# An antibody interface on a DUF4304 protein, one side chain at a time

The surface this antibody Fv covers is made of a C-terminal helix, a second helical stretch, and neighbouring strands and loops. It belongs to a DUF4304 domain-containing protein from Micromonospora. None of these binders has been made or tested, so every structure and binding effect is a prediction.

Target: MGDVRATYRAMLRDDIAPALRALGFSSRYSLPDPESWALLGFQSSRFNTSESLTFTVNLCAVSRLVWESRRREQGHLPEKPSPRTFYGHFVWSCRLGHVMPVDKDVWWNLDEDAEAKGVASEVVAAISAYGLPSLRERL

Starting Fv: VH: QVQLQESGPGLVKPSETLSLTCTVSGFSVSESSMHWVRQAPGKGLEWLGVITILGRPYYNTPFTSRLTISVDTSKNQFSLKLSSVTAADTAVYYCARYKHWAFAHWGQGTLVTVSS VL: EIVLTQSPDFQSVTPKEKVTITCRASQSDVVDMHWYQQKPDQSPKLLIKHISALESGIPSRFSGSGSGTDFTLTINSLEAEDAATYYCQQTIVYPLTFGQGTKLEIK

Structure prediction before any mutation:
Amino acid sequence: MGDVRATYRAMLRDDIAPALRALGFSSRYSLPDPESWALLGFQSSRFNTSESLTFTVNLCAVSRLVWESRRREQGHLPEKPSPRTFYGHFVWSCRLGHVMPVDKDVWWNLDEDAEAKGVASEVVAAISAYGLPSLRERL
Amino acid sequence: QVQLQESGPGLVKPSETLSLTCTVSGFSVSESSMHWVRQAPGKGLEWLGVITILGRPYYNTPFTSRLTISVDTSKNQFSLKLSSVTAADTAVYYCARYKHWAFAHWGQGTLVTVSS
Amino acid sequence: EIVLTQSPDFQSVTPKEKVTITCRASQSDVVDMHWYQQKPDQSPKLLIKHISALESGIPSRFSGSGSGTDFTLTINSLEAEDAATYYCQQTIVYPLTFGQGTKLEIK
């Protein structure tokens, strides 16, 4: 009987990351582009337990030139934006559910190991159909 | 090489619907958001709206009740319909491709005159 | 909506002089700006994107700068072919907006 948090980490490593690489994402889920940062990131709920975990997907995009200009003014900013952080309107950011037809915040659940491949398939399909085109539009 | 070309009637009667098509070559309309911009004679540029890669339209506030932007990916075209036109809608209409945060590619523009 | 206000609306200028066109954004979170040139009876042409990056084929006499709410297009040593209307644009927030335009004429 395992901790669902370990199942989640394994799902990201084994099921999701390879599929996203096949879609053109680099490690740490960025789309390579010479002019822009375009990234996605996974966020798990802080209210997770060893038996139940929910998570969502965050998207962001910004011009590299604009990002570097702000980094010169604000020295604490990282080399590339974090999808989990709201920086203001100069960085486009959105939860994946808001670019899906449902147009609301969407979270996926893991309650047992047997679900992981099915959940991964749903998440990758949503990223492929809605997340990836939304990031590419900003490129 | 990227090309955009607007087409449609140059004369439209008041109260009727203005209908334009932008035919695209050198890329697929599904790869970029596609925008419409107009310019009344002697006036500045006015952004009308966009259809996104996902087929979701966004319209500038004054046009939300009258404007429809759509895409036909099989013909590599997108279109604009503006209903209930008046003389104030007389303008050159441009289609434009959004890429890398700006409009690097524009159609040649087409003049639409609203007159009896 | 983000309003872009250009200054001046019109300027009659002498060749070889320096020309400065300003664009002021109504909100301080607009940190990016693009510039277009439009000659009579032509489509707009992208000159500068991302405040200061010249597009390919644009003469080096054109430059852009700015920060905060204030952005500037500069033409060093104006040439007769630069007679045109110039527009600034933001693409950060819908609706996308242009400045009202600055028309330059040659004396």
């Amino acid at each position: 009987m395992g901790d669902v948090r370990a199942t989640y980490r394994a799902m990201l490593r084994d099921d999701i990351a390879p599929a996203l690489r096949a879609l053109g994402f680099s490690s740490r889920y960025s789309l390579p582009d010479p002019e822009s940062w375009a990234l996605l990131g996974f966020q798990s709920s802080r209210f997770n337990t060893s038996e139940s975990l929910t998570f969502t997907v965050n998207l962001c995009a910004v011009s590299r030139l604009v990002w570097e200009s702000r980094r010169r003014e604000q020295g604490h900013l990282p080399e590339k934006p974090s999808p989990r952080t709201f920086y203001g309107h100069f960085v486009w950011s959105c939860r994946l559910g808001h670019v899906m037809p449902v147009d609301k915040d969407v979270w996926w659940n893991l309650d047992e190991d047997a679900e992981a491949k099915g959940v991964a398939s749903e998440v990758v399909a949503a990223i492929s159909a809605y997340g990836l085109p939304s990031l590419r539009e900003r490129l | 090489q990227v090309q955009l070309q607007e087409s449609g009637p140059g004369l439209v009667k008041p109260s009727e619907t203005l209908s334009l098509t932008c035919t695209v070559s050198g890329f697929s309309v599904s790869e970029s958001s596609m925008h419409w911009v107009r310019q009344a004679p002697g006036k500045g540029l006015e952004w009308l709206g966009v259809i996104t890669i996902l087929g979701r339209p966004y319209y500038n506030t004054p046009f939300t009740s009258r404007l429809t932007i759509s895409v036909d990916t099989s013909k590599n075209q997108f279109s604009l319909k503006l209903s209930s036109v008046t003389a104030a809608d007389t303008a050159v209409y441009y289609c434009a491709r959004y890429k890398h945060w700006a409009f690097a590619h524009w159609g040649q523009g087409t003049l639409v005159t609203v007159s009896s | 909506e983000i309003v872009l206000t250009q200054s001046p609306d019109f300027q009659s200028v002498t060749p070889k002089e320096k020309v400065t066109i300003t664009c002021r954004a109504s909100q301080s979170d607009v940190v990016d700006m693009h510039w277009y040139q439009q000659k009579p009876d032509q489509s707009p042409k992208l000159l500068i994107k991302h405040i200061s990056a010249l597009e390919s084929g644009i003469p080096s006499r054109f430059s852009g700068s700015g920060s905060g709410t204030d952005f500037t297009l500069t033409i060093n040593s104006l040439e007769a072919e630069d007679a045109a209307t110039y527009y600034c644009q933001q693409t950060i927030v819908y609706p996308l907006t242009f400045g009202q335009g600055t028309k330059l004429e040659i004396k």

Numbering is sequential along each chain and follows no antibody scheme. Each trial makes one mutation in the template, the best design so far, and is compared with it.

## CDR-H2 and CDR-L1

Trial 1 is heavy-chain L54I, at a CDR-H2 leucine resting on target Y130 and P133 in the C-terminal helix. The variant ranks higher and becomes the template. Isoleucine keeps P133 and trades Y130 for target V99. The side chains are isomers, so the gain probably reflects where they branch.

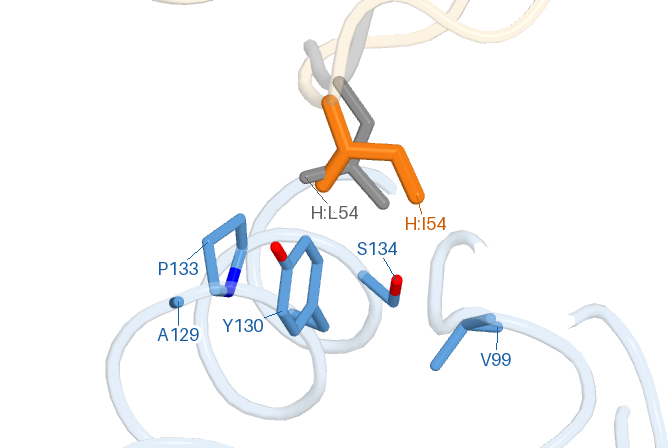
Heavy-chain L54I near target V99, Y130 and P133, with the old side chain gray, the new one orange and target residues blue. In every panel, a dashed line is a polar contact in that particular model; only those that persist from model to model count as bonds in the text.

Trial 2, light-chain V31Y, replaces a CDR-L1 valine that contacts target F90. The modelled interface improves greatly, and the mutation is kept. Tyrosine lies against both target R70 and F90, plausibly because a broad ring suits an arginine as well as an aromatic neighbour.

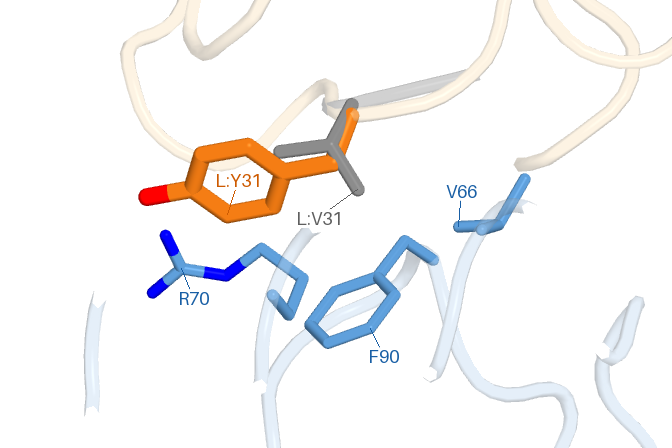
Light-chain V31Y beside target V66, R70 and F90.

In trial 3, heavy-chain I53F changes a CDR-H2 isoleucine touching target P133 and E137. The ranking hardly moves, so the template stands. Phenylalanine meets target P133 and S134, while nearby binder residues gain hydrogen bonds and lose packing. These shifts may cancel out.

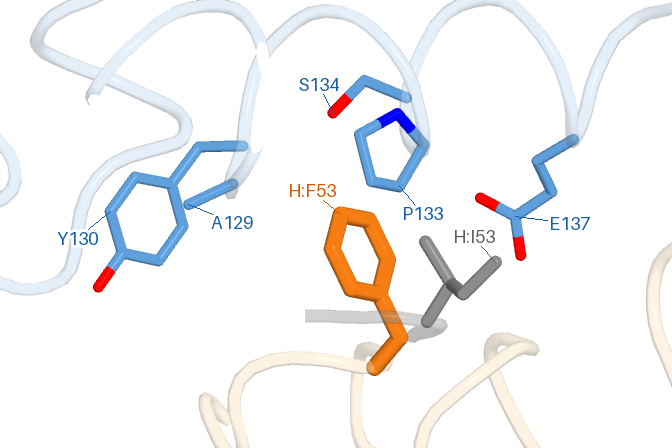
Heavy-chain I53F with target P133, S134 and E137.

Trial 4, light-chain Y31Q, exchanges the ring lying on target R70 and F90 for a flexible amide. This is predicted to weaken binding, and tyrosine stays. Glutamine reaches both residues and even hydrogen-bonds to R70, which suggests that aromatic surface is worth more here than that bond.

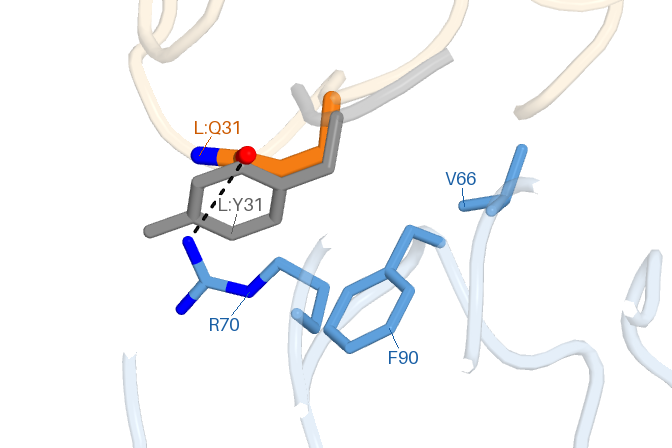
Light-chain Y31Q beside target V66, R70 and F90.

Trial 5 makes light-chain D32A at the adjacent aspartate, which sits against target V66. The variant ranks lower and is set aside. Alanine has no persistent contact with the target, probably because it is too short.

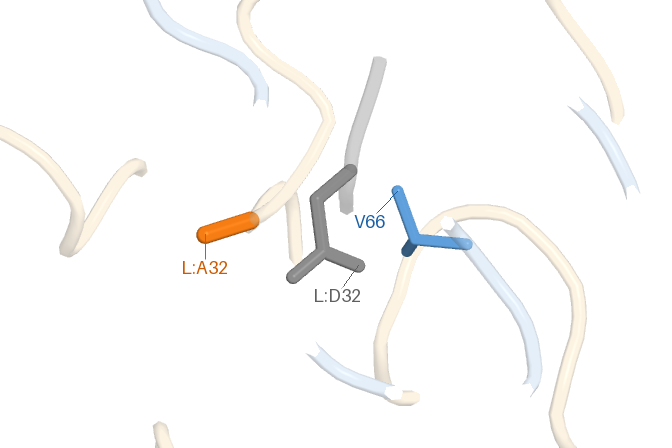
Light-chain D32A next to target V66.

## CDR-H1, CDR-H2 and CDR-L3

Trial 6 is heavy-chain R56I. This CDR-H2 arginine lies against target D103, forms a salt bridge with it, and hydrogen-bonds to the target backbone at H98 and M100. The modelled interface deteriorates sharply, so arginine remains. Isoleucine finds no lasting partner, presumably because a short hydrocarbon offers neither the reach nor the charge and hydrogen-bond donors.

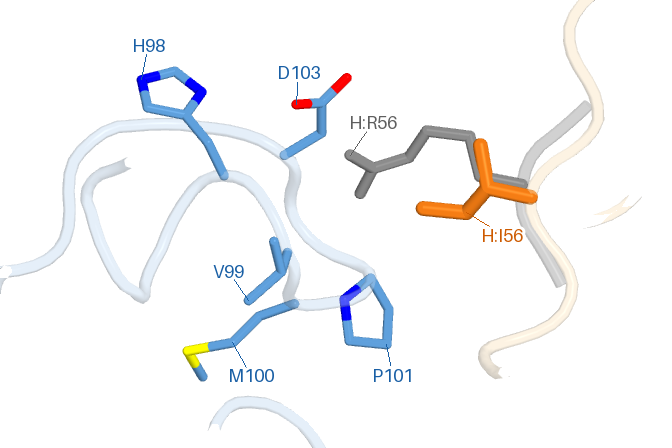
Heavy-chain R56I near target H98, M100 and D103.

In trial 7, heavy-chain S33N enlarges a CDR-H1 serine that touches and hydrogen-bonds to target E137. It ranks lower and is dropped. Asparagine only grazes E137, heavy-chain Y98 loses its contact there, and heavy-chain R56 loses its bonds to the target backbone. Despite gains elsewhere, the larger side chain seems to unsettle its neighbours.

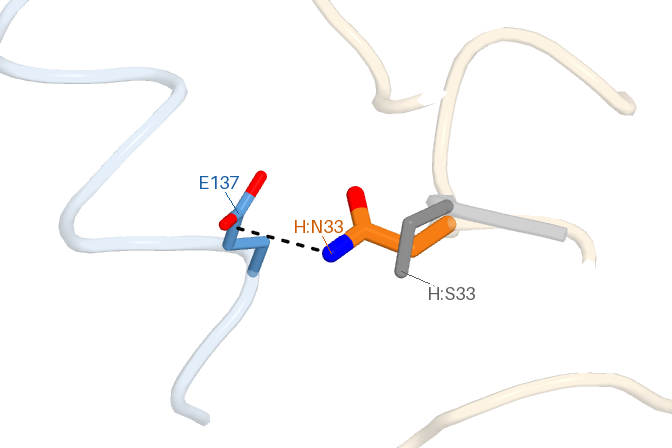
Heavy-chain S33N next to target E137.

Trial 8, light-chain I92L, alters a CDR-L3 isoleucine resting on the target's H89 and F90 loop. Predicted binding is essentially unchanged, and isoleucine stays. Leucine touches the same residues, so this spot appears to accept either shape.

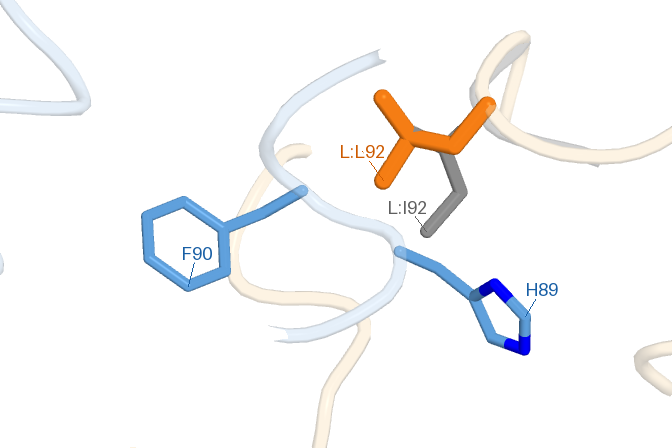
Light-chain I92L with target H89 and F90.

Trial 9 makes heavy-chain I53L at the isoleucine contacting target P133 and E137. The mutation is predicted to strengthen binding and joins the template. Leucine gives up P133 but stays against E137 and hydrogen-bonds to it through its own backbone. Heavy-chain T52 also gains contact with E137, and heavy-chain H100 forms a backbone bond with target R138. Moving the branch away from the main chain may let the loop settle better against the helix.

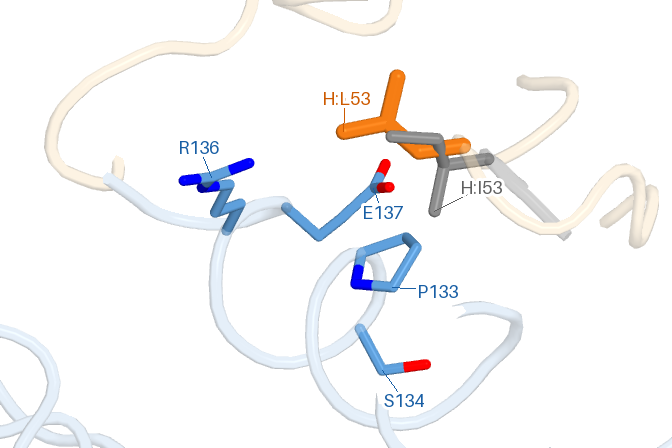
Heavy-chain I53L near target P133, S134, R136 and E137.

## CDR-L1 and CDR-H3

Trial 10, light-chain V30I, lengthens a CDR-L1 valine that only brushes target F90. It ranks about level with the template and is not adopted. Isoleucine makes equally faint contact, so the extra carbon probably has little to meet.

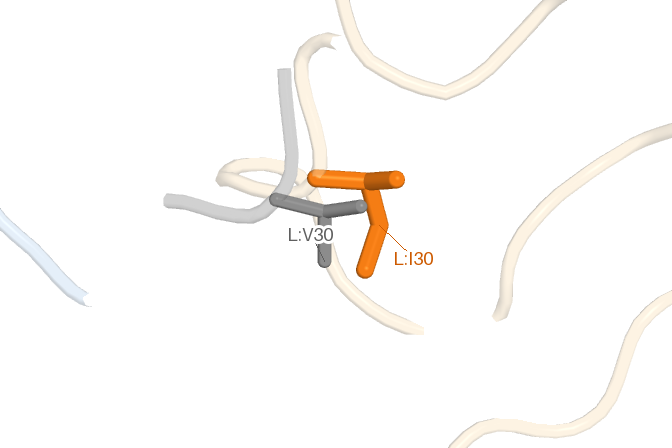
Light-chain V30I, with no target residue near enough to be drawn.

In trial 11, light-chain D32W puts an indole in place of the aspartate against target V66. The variant ranks far lower and is discarded. Tryptophan loses V66 and merely skims target S63, H89 and F90, while heavy-chain H100 and W101 lose their backbone bonds to target R138. Its bulk may shift the interface. Together with the alanine result, this suggests a need for intermediate size, though charge could also matter.

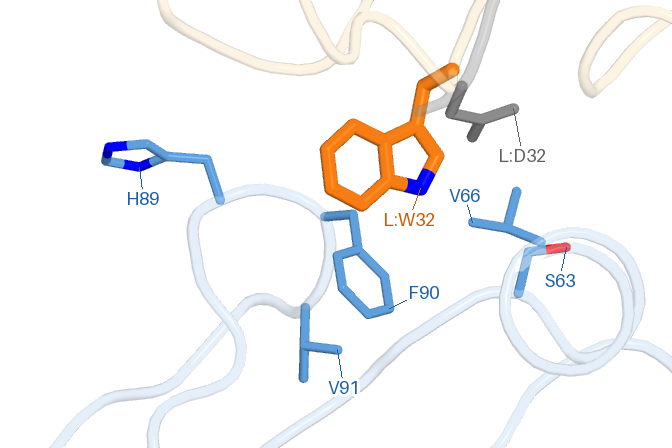
Light-chain D32W among target S63, V66, H89 and F90.

Trial 12, heavy-chain Y98F, removes the hydroxyl from a CDR-H3 tyrosine lying on target E137 and R138. The modelled interface is about as good as before, and tyrosine is retained. Phenylalanine holds the same contacts, implying that the hydroxyl adds little.

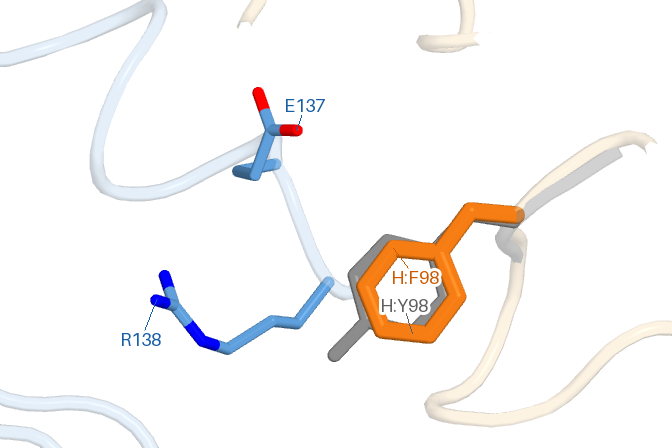
Heavy-chain Y98F beside target E137 and R138.

Trial 13, heavy-chain Y98N, swaps that same ring on target E137 and R138 for a small amide. The modelled interface deteriorates, leaving the template unchanged. Asparagine scarcely reaches E137, and the CDR-H3 backbone bonds to R138 disappear. The ring shared by tyrosine and phenylalanine probably both covers the helix and positions the loop.

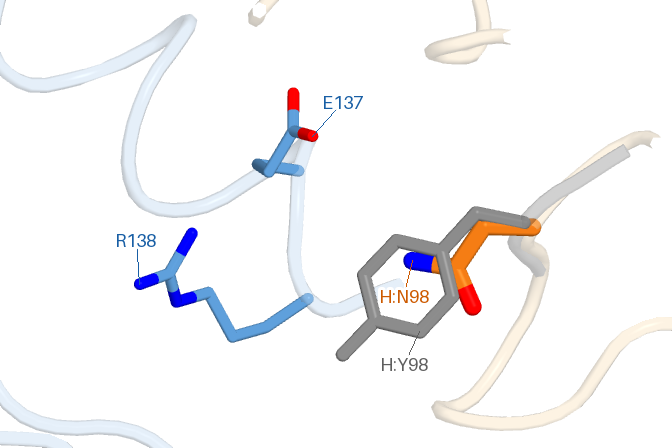
Heavy-chain Y98N beside target E137 and R138.

Trial 14 is heavy-chain W101I. This CDR-H3 tryptophan spans target strand residues A61 and V62 and helix residue R138, with which it also shares a backbone hydrogen bond. The change is predicted to weaken binding and is not kept. Isoleucine still touches R138 but loses the bond and the strand, likely because it is too small to bridge the two.

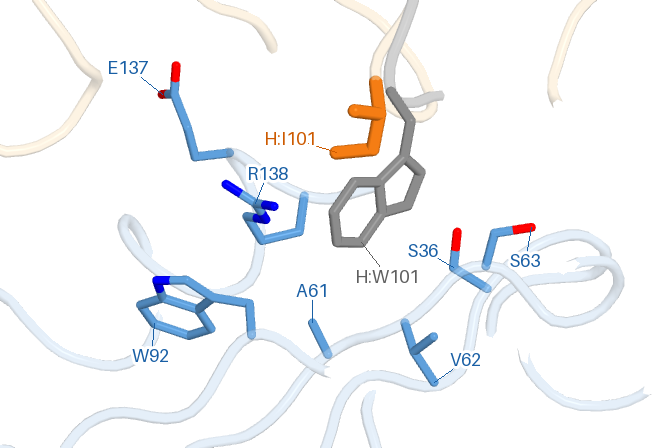
Heavy-chain W101I among target A61, V62, S63 and R138.

## The target loops at D103 and H89

In trial 15, heavy-chain R56T replaces the arginine that pairs with target D103, touches V99 and bonds to the backbone of H98 and M100. Threonine ranks lower, so arginine stays. Like isoleucine, it makes no stable target contact, suggesting that polarity cannot substitute for length and positive charge.

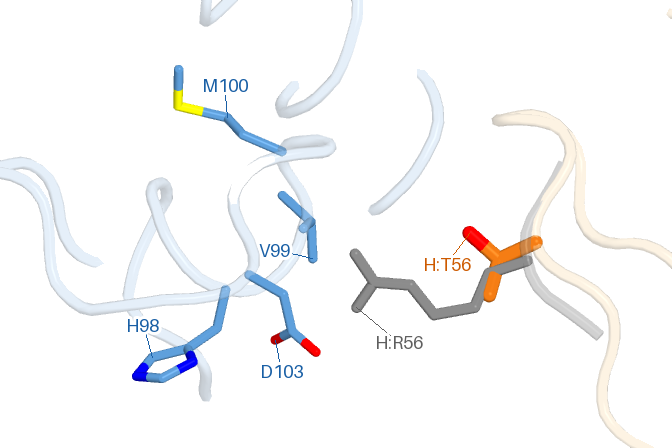
Heavy-chain R56T near target H98, V99, M100 and D103.

Trial 16, light-chain Q27L, changes a CDR-L1 glutamine with no consistent hold on the target. Predicted binding stays about the same, and the template keeps glutamine. Leucine does reach target H89, and the contacts do not explain why this brings no benefit.

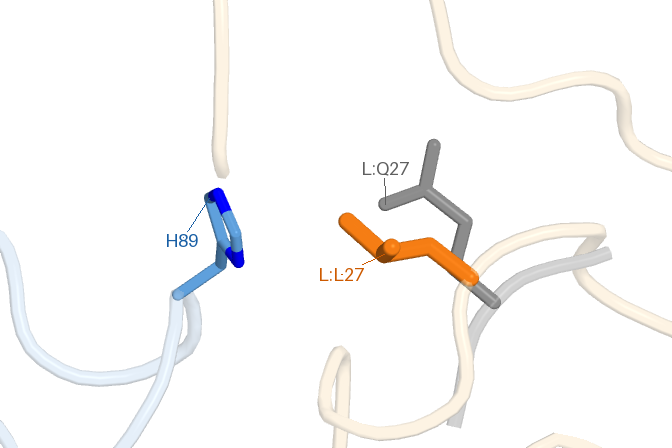
Light-chain Q27L next to target H89.

## The whole interface

The best design carries heavy-chain I53L and L54I with light-chain V31Y. It ranks far higher than the start, and its interface is predicted with confidence.

Final Fv: VH: QVQLQESGPGLVKPSETLSLTCTVSGFSVSESSMHWVRQAPGKGLEWLGVITLIGRPYYNTPFTSRLTISVDTSKNQFSLKLSSVTAADTAVYYCARYKHWAFAHWGQGTLVTVSS VL: EIVLTQSPDFQSVTPKEKVTITCRASQSDVYDMHWYQQKPDQSPKLLIKHISALESGIPSRFSGSGSGTDFTLTINSLEAEDAATYYCQQTIVYPLTFGQGTKLEIK

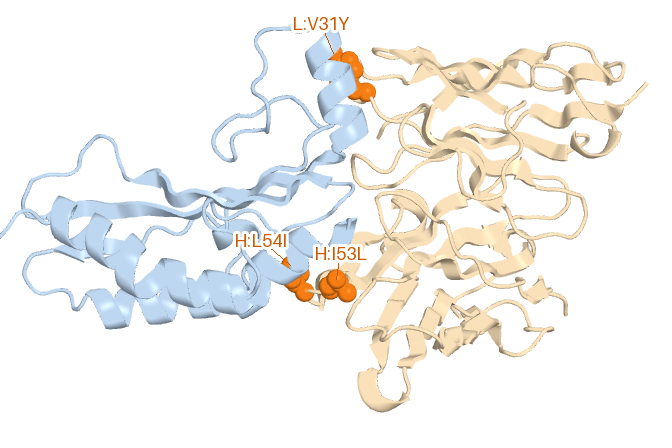
The final complex, with the target pale blue, the binder pale orange and side chains that differ from the start as orange spheres.

Along the target's C-terminal helix, the predictions favor a small serine at heavy-chain 33, leucine at 53, isoleucine at 54 and an aromatic ring at 98. They also favor tryptophan at heavy-chain 101 to span helix and strand, and arginine at heavy-chain 56 to reach target D103 and the nearby backbone.

On the light chain, they favor tyrosine at 31 against target R70 and F90, and aspartate at 32 against target V66. Light-chain 27, 30 and 92 tolerate the aliphatic replacements tried without gaining from them. The changes to avoid, by these predictions, are removing the interface rings, enlarging heavy-chain S33, shortening heavy-chain R56, and making light-chain D32 either tiny or bulky.